Antibody Fv variants modelled against diphthamide biosynthesis protein 3

Target, diphthamide biosynthesis protein 3: MAVFHDEVEIEDFEYDAESGTYSYPCPCGDRFLITREDLENGEEVATCPSCSLILRVIYDQEQFMRDEVIAEPVANKELVKC

Starting Fv: VH: QVQLQESGPGLVKPSETLSLTCTVSGFIDSSYTFHWVRQAPGKGLEWLGVIHWKGRAYYNTPFTSRLTISVDTSKNQFSLKLSSVTAADTAVYYCARTENGYEVHWGQGTLVTVSS VL: EIVLTQSPDFQSVTPKEKVTITCRASQSVGSTLHWYQQKPDQSPKLLIKHASTLESGIPSRFSGSGSGTDFTLTINSLEAEDAATYYCQQTYSLPNTFGQGTKLEIK

Predicted structure:
């Protein structure tokens, strides 16, 4: 199927909160893109709008589950690794 | 303003390994890609490969068995090693950095001559 | 691998005239094609990016057009300082590739 240029952890992407878009530099001079909504839906492929390259995005899908209207979760150092 | 500078020996013997370093000065950001390009005397530009600051390298097909591109983040440097060189590898070697919007910065180039 | 073929290989031109250089790709590169100028003993200098966007600091006499497989660099009123070799480059796919170059001389 597709041949990935690289596999990259989502933590290495730059995030733009206004657009909800994660981006990572592409050798073509543009950026690979994947949205937060895409990640929430289980998407693993970031694409470049200007070229044919694709990235496989490595991320923890539990981290991207949307919070319902509920109390804020308490962060636990042993469960969260940066 | 970022500057890139190639360094390494200007003369390499056949069958040995050509080794070059590109030092990046000014502001450094992990969102760049780093490229090596060469130009044999009187010939055109030839793209050799690319590396992300923390990612993996991709090499042009003819060089996959001989070329290694690497990065040393503690020194803001990336490097080229080309093994088993011949006279055909004589060229000016350029390093370049590409950033978003196709903003590109080139080093000045360094001539490497392969001669016995 | 995407092969870029430039035309002409060489051109001798009178100052103030219009110069057209073409670049043809063996398969589509969208608009992800760039034009460089290189003078002897110098690094390549970016002129046009993404087929038609003029790089900052480049004189407006330079322009680019095209998409897909056929691209053109135009110099509308040639200056003596424009004597150089010109290359197109695609960065649409890996390996990135350059055209073979077009050398311009001033009469």
């Amino acid at each position: 199927m597709a041949v990935f240029h690289d596999e990259v952890e989502i933590e290495d992407f730059e995030y733009d909160a206004e657009s909800g878009t994660y981006s990572y530099p592409c050798p073509c001079g543009d950026r690979f893109l994947i949205t937060r909504e895409d990640l929430e839906n289980g998407e693993e492929v970031a694409t470049c709008p200007s070229c044919s390259l694709i990235l496989r995005v490595i991320y923890d899908q539990e981290q991207f589950m949307r919070d319902e209207v509920i109390a804020e979760p308490v962060a636990n150092k042993e469960l969260v690794k940066c | 303003q970022v500057q890139l500078q190639e360094s390494g020996p200007g003369l390499v013997k056949p069958s040995e390994t050509l080794s070059l370093t590109c030092t990046v000065s000014g502001f450094i950001d992990s969102s760049y890609t780093f490229h090596w390009v060469r130009q044999a005397p009187g010939k055109g530009l030839e793209w050799l490969g690319v590396i992300h600051w923390k990612g993996r390298a991709y090499y042009n097909t003819p060089f996959t068995s001989r070329l290694t591109i690497s990065v040393d983040t503690s020194k803001n440097q990336f490097s080229l090693k080309l093994s088993s060189v011949t006279a055909a590898d004589t060229a000016v070697y350029y390093c370049a950095r590409t950033e978003n919007g196709y903003e590109v910065h080139w080093g000045q180039g360094t001539l490497v001559t392969v001669s016995s | 691998e995407i092969v870029l073929t430039q035309s002409p290989d060489f051109q001798s031109v009178t100052p103030k005239e219009k110069v057209t250089i073409t670049c043809r790709a063996s398969q589509s590169v969208g608009s992800t094609l760039h034009w460089y100028q290189q003078k002897p003993d110098q690094s390549p200098k970016l002129l046009i990016k993404h087929a038609s966007t003029l790089e900052s600091g480049i004189p407006s006499r330079f322009s680019g057009s095209g998409s897909g497989t056929d691209f053109t660099l135009t110099i509308n009123s040639l200056e003596a300082e424009d004597a150089a070799t010109y290359y197109c480059q695609q960065t649409y796919s890996l390996p990135n590739t350059f055209g073979q170059g077009t050398k311009l001389e001033i009469k």

The site centred on target residues Y24 to R31, where a loop containing P27 and C28 joined two strands, and extended to the loops at H5 to D6 and S50 to L53. In the starting model, VH T33, VH H35, VH V50 and VL L94 gathered around target P27, while CDR-H3 met target G29 and the light chain met target S50 to L53.

All structures and binding outcomes described here were computed, and none was measured experimentally. Binder residues carry a VH or VL prefix, unprefixed residues belong to the target, and numbering is sequential along each chain. Each round compared one mutation with the incumbent, the best design up to that point.

Round 1. VH G55→Y, when placed in the incumbent, shifted predicted binding unfavorably. This CDR-H2 glycine had no stable target contact, and the variant could not be placed reliably on the target, so contacts did not explain the loss. Glycine may have allowed a loop conformation that tyrosine could not easily adopt.

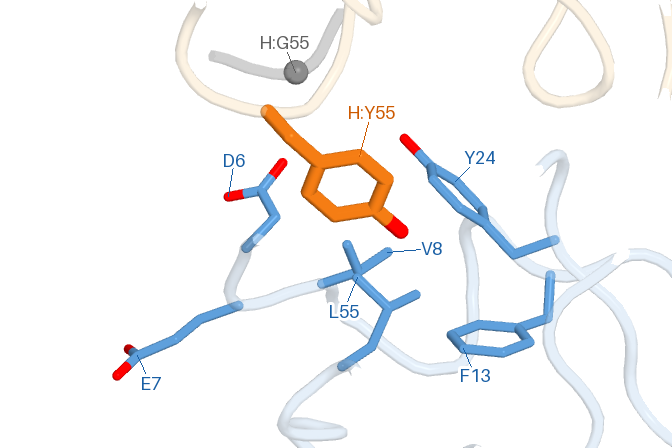
VH G55→Y, overlaid on the earlier pose near target D6, E7 and Y24, with the old side chain gray, the new one orange and target residues blue. The close-ups each come from a single predicted structure, whose polar contacts are dashed; the text follows the consensus of the predictions, so the two can differ.

Round 2. With VH N100→Q, the Fv was predicted to bind about as tightly as the incumbent. The CDR-H3 asparagine had rested against target R31. Glutamine kept that contact and added hydrogen bonds to D30 and, backbone to backbone, to G29. These brought no clear benefit, perhaps because they replaced bonds to water, and asparagine stayed.

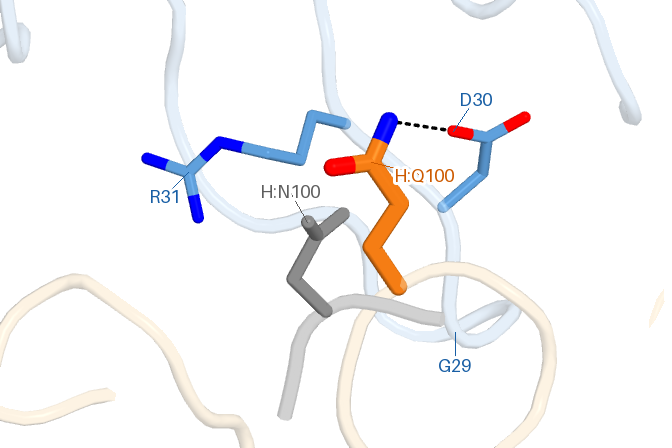
VH N100→Q beside target G29, D30 and R31.

Round 3. Once VL H34→W was in the sequence, computed affinity was essentially unchanged. Both side chains only grazed target C28 from CDR-L1. Elsewhere, VH Y102 gained a hydrogen bond to target S50, while VH G101 and VH Y102 lost their backbone bonds to G29. The changes may have offset each other, and the mutation was not kept.

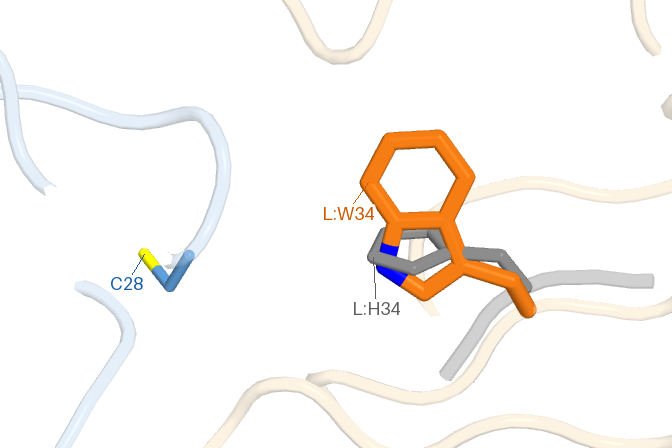
VL H34→W near target C28.

Round 4. The consequence of VL Y92→Q was weaker predicted binding. The CDR-L3 tyrosine had lain against target S50, C51 and S52, with its backbone hydrogen-bonded to S52. The variant gave no dependable bound arrangement. Since glutamine offers the same backbone groups, the aromatic ring probably helped seat this loop.

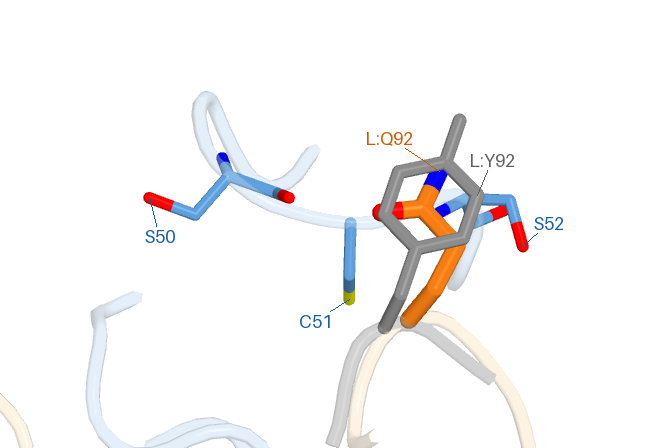
VL Y92→Q with target S50, C51 and S52.

Round 5. The binder was modified through VH Y102→F, and its modelled affinity held steady. Both residues made the same backbone hydrogen bond from CDR-H3 to target G29, which suggested that the tyrosine hydroxyl contributed little. The incumbent was retained.

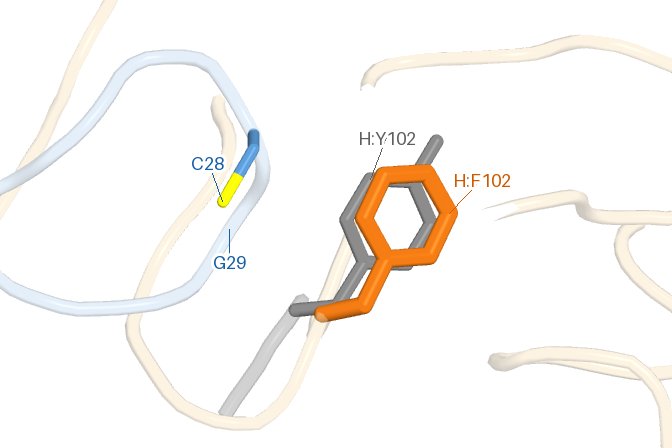
VH Y102→F next to target C28 and G29.

Round 6. Placing VL L94→G in the incumbent moved predicted binding in an unfavorable direction. The CDR-L3 leucine had touched target H5, P27 and L53, spanning three separate segments of the site. The variant's position on the target was uncertain, but removing the side chain plausibly emptied a largely hydrophobic junction and loosened the loop.

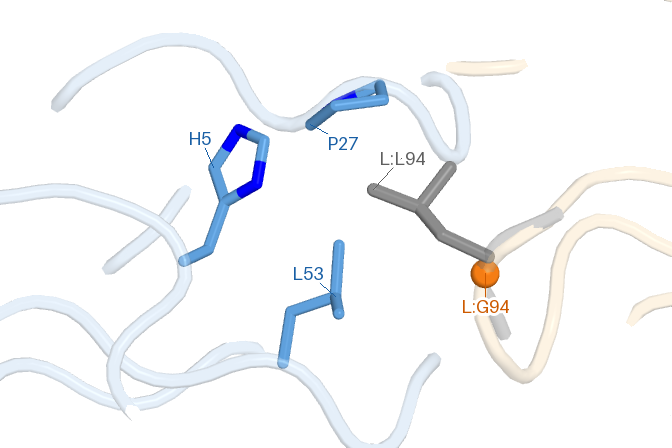
VL L94→G, overlaid on the earlier pose, with target H5, P27 and L53.

Round 7. Carrying VH N100→D, the Fv was expected to bind much like the incumbent. Aspartate preserved the packing against target R31 and added a salt bridge to it. The cost of stripping water from the charges may have cancelled their attraction. As with glutamine, extra polar contact here earned no replacement of asparagine.

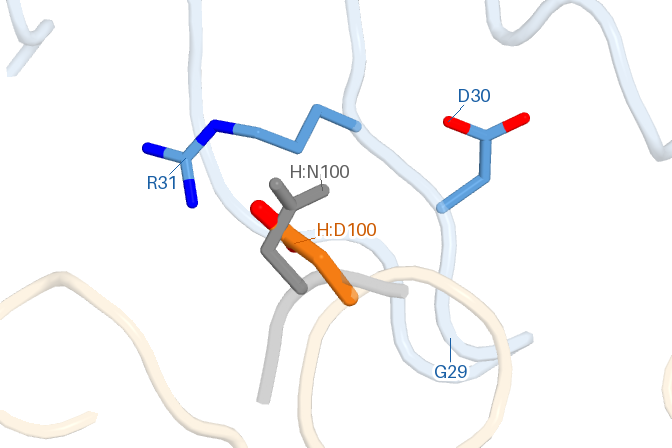
VH N100→D alongside target G29, D30 and R31.

Round 8. With VL N96→Q in the sequence, predicted affinity was higher. The CDR-L3 asparagine had scarcely reached target P27, whereas glutamine, one methylene longer, hydrogen-bonded to its backbone. VH H52 also gained a hydrogen bond to target H5. The added reach probably let the amide satisfy the proline carbonyl at the centre of the site. This variant became the incumbent.

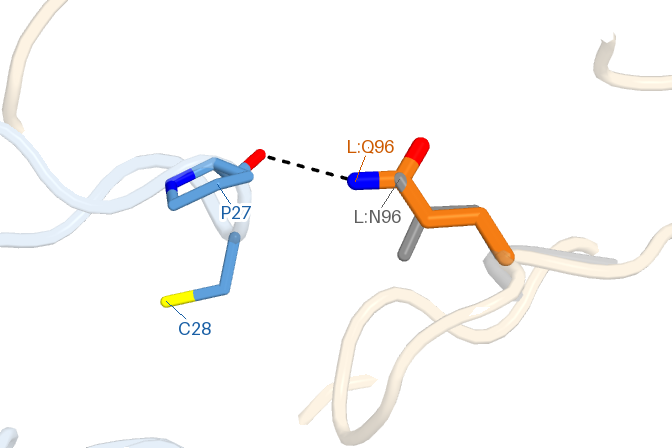
VL N96→Q near target P27 and C28.

Round 9. The result of VH T98→V was that computed binding held. Threonine and the similarly shaped valine both made only marginal contact with target P27 and G29. The hydroxyl at this CDR-H3 position appeared unimportant, and threonine stayed.

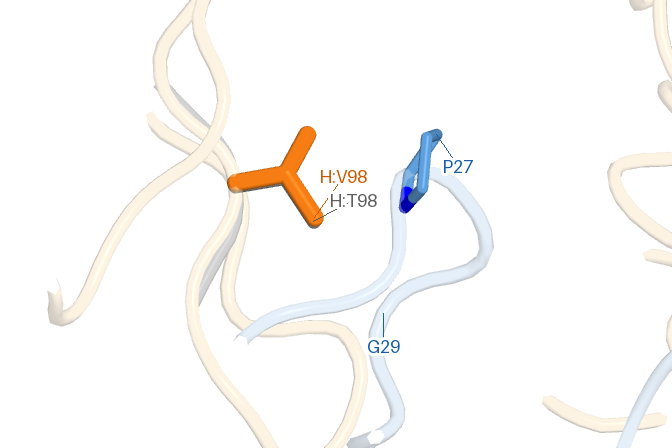
VH T98→V with target P27 and G29.

Round 10. The Fv was altered through VL Q96→M, and its predicted affinity fell. Methionine lay against target P27 but could not reproduce glutamine's hydrogen bond to its backbone, and the bond from VH H52 to target H5 also disappeared. Together with round 8, this suggested that the position needed both length and a hydrogen-bond donor. Glutamine was retained.

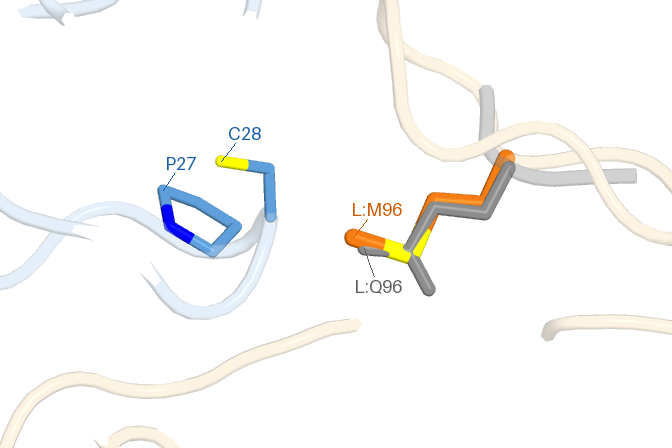
VL Q96→M beside target P27 and C28.

Round 11. VH H52→N, introduced into the incumbent, produced a large favorable shift in predicted binding. The CDR-H2 histidine had hydrogen-bonded to target H5 and pressed against Y24 and P27. Asparagine exchanged these contacts for a hydrogen bond to Y24. Neighbouring VH W53 now packed against target Y24 and P25, while VH R56 lost its packing against D6. The smaller residue may have let the loop settle and bring the tryptophan onto the target. The mutation was carried forward.

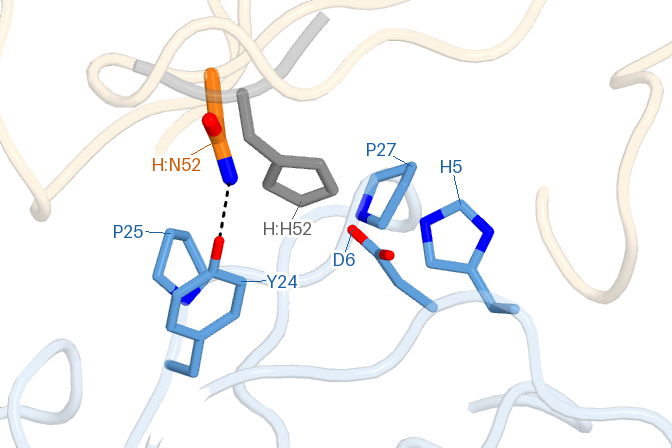
VH H52→N among target H5, D6, Y24, P25 and P27.

Round 12. With VL T32→S, the binder was modelled as binding about as well as the incumbent. Serine preserved the hydrogen bond from CDR-L1 to the backbone of target S50, so threonine's methyl group seemed dispensable. The incumbent was unchanged.

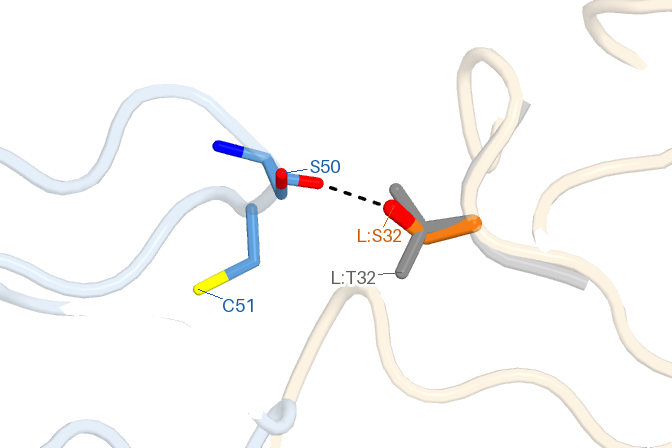
VL T32→S next to target S50 and C51.

Round 13. Once VH R56→K was present, predicted affinity was far lower. In the incumbent, this CDR-H2 arginine formed a salt bridge with target D6. Lysine touched D6 without forming the bridge. Positive charge alone was apparently insufficient, and the pairing probably depended on arginine's reach and flat guanidinium group.

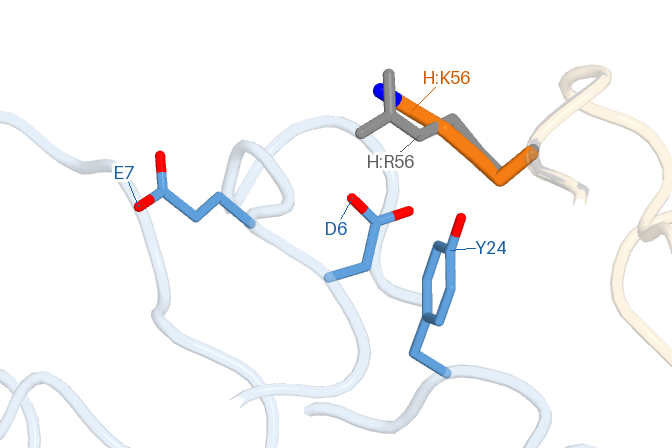
VH R56→K with target D6, E7 and Y24.

Round 14. The effect of VH G101→V was improved binding in the model. Valine kept glycine's backbone hydrogen bond to target G29 and added packing against D30. Its branched side chain may also have stiffened CDR-H3 in a shape suited to pairing with the target strand. The variant became the incumbent.

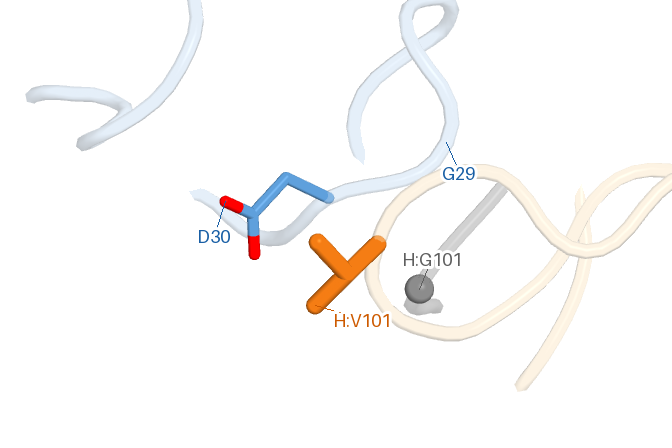
VH G101→V beside target G29 and D30.

Round 15. The binder was changed through VH Y102→W, and its computed affinity dropped. Tyrosine by then only brushed target C28 and G29, whereas tryptophan packed against C28. Closer contact did not account for the loss. Given that phenylalanine had been tolerated earlier, the double ring may have been too bulky, and tyrosine stayed.

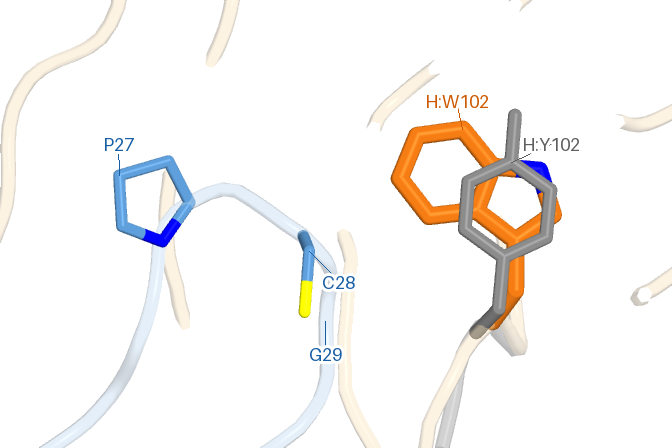
VH Y102→W near target P27, C28 and G29.

Round 16. VH W53→L, when placed in the incumbent, shifted expected binding unfavorably. Tryptophan had covered target Y24 and P25, but leucine made no lasting target contact, and VH T33 also lost its packing against P25. The broad indole ring probably spanned a surface that leucine could not reach.

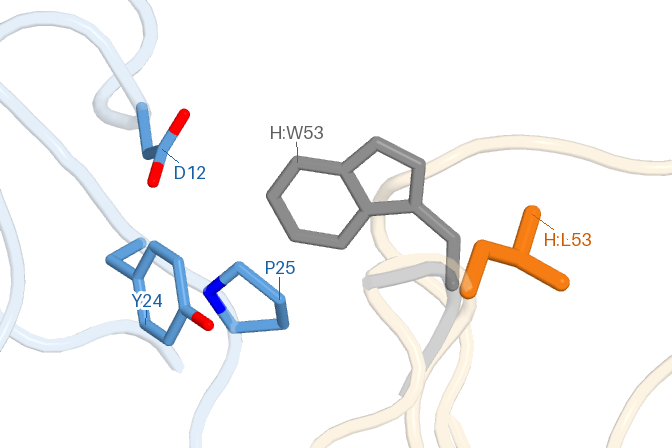
VH W53→L with target D12, Y24 and P25.

Round 17. With VL H50→F, the Fv was predicted to bind more loosely. Phenylalanine packed against target S50, which the CDR-L2 histidine had only skimmed. Elsewhere, hydrogen bonds to the target backbone formed from VH Y102 to G29 and from VL T91 to C28. VH N100 traded its backbone bond to G29 for packing against R31, and VH H35 lost its bond to the backbone of P27. This rearrangement may have cost more than it returned, and the mutation was not kept.

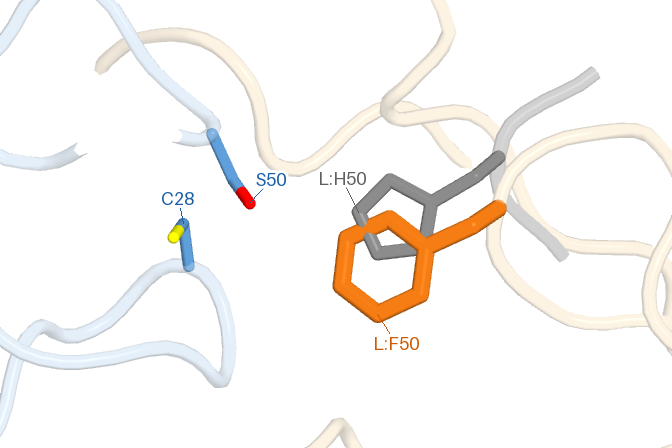
VL H50→F near target C28 and S50.

The best design was the incumbent from round 14, which combined VL N96→Q, VH H52→N and VH G101→V. It was predicted to bind far better than the starting Fv, and its interface was modelled with confidence.

Final Fv: VH: QVQLQESGPGLVKPSETLSLTCTVSGFIDSSYTFHWVRQAPGKGLEWLGVINWKGRAYYNTPFTSRLTISVDTSKNQFSLKLSSVTAADTAVYYCARTENVYEVHWGQGTLVTVSS VL: EIVLTQSPDFQSVTPKEKVTITCRASQSVGSTLHWYQQKPDQSPKLLIKHASTLESGIPSRFSGSGSGTDFTLTINSLEAEDAATYYCQQTYSLPQTFGQGTKLEIK

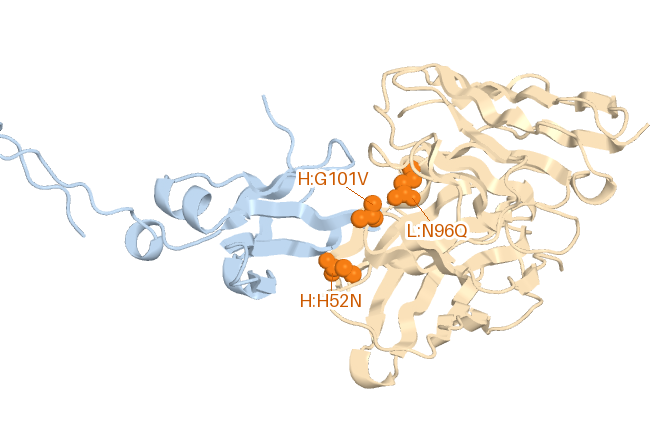
The whole final complex, with the target pale blue, the binder pale orange and side chains that differ from the start as orange spheres.

Overall, the predictions favored a binder that enclosed target P27 and hydrogen-bonded to the backbone around it. VH T33, VH H35, VH V50 and the hydrophobic VL L94 supplied the enclosure. VL position 96 did best with a long amide that reached the proline backbone, and VH position 101 with a compact branched side chain against target D30. On the light-chain side, the aromatic VL Y92 was preferred along target C51 and S52.

In CDR-H2, the predictions favored a small polar residue at VH position 52 to bond with target Y24, tryptophan at VH position 53 to cover Y24 and P25, and arginine at VH position 56 to pair with D6. The final model also placed VH S30 against target E14, VH K54 in a salt bridge with D12 and VH Y58 against H5, although no mutation tested their importance.

The predictions disfavored lysine at VH position 56, methionine at VL position 96, and smaller replacements for VH W53, VL Y92 or VL L94. They also disfavored the bulkier aromatics tried at VH G55, VH Y102 and VL H50. Conservative changes at VH T98, VH N100 and VL T32 were tolerated without benefit, and added contacts alone were a poor guide to predicted affinity.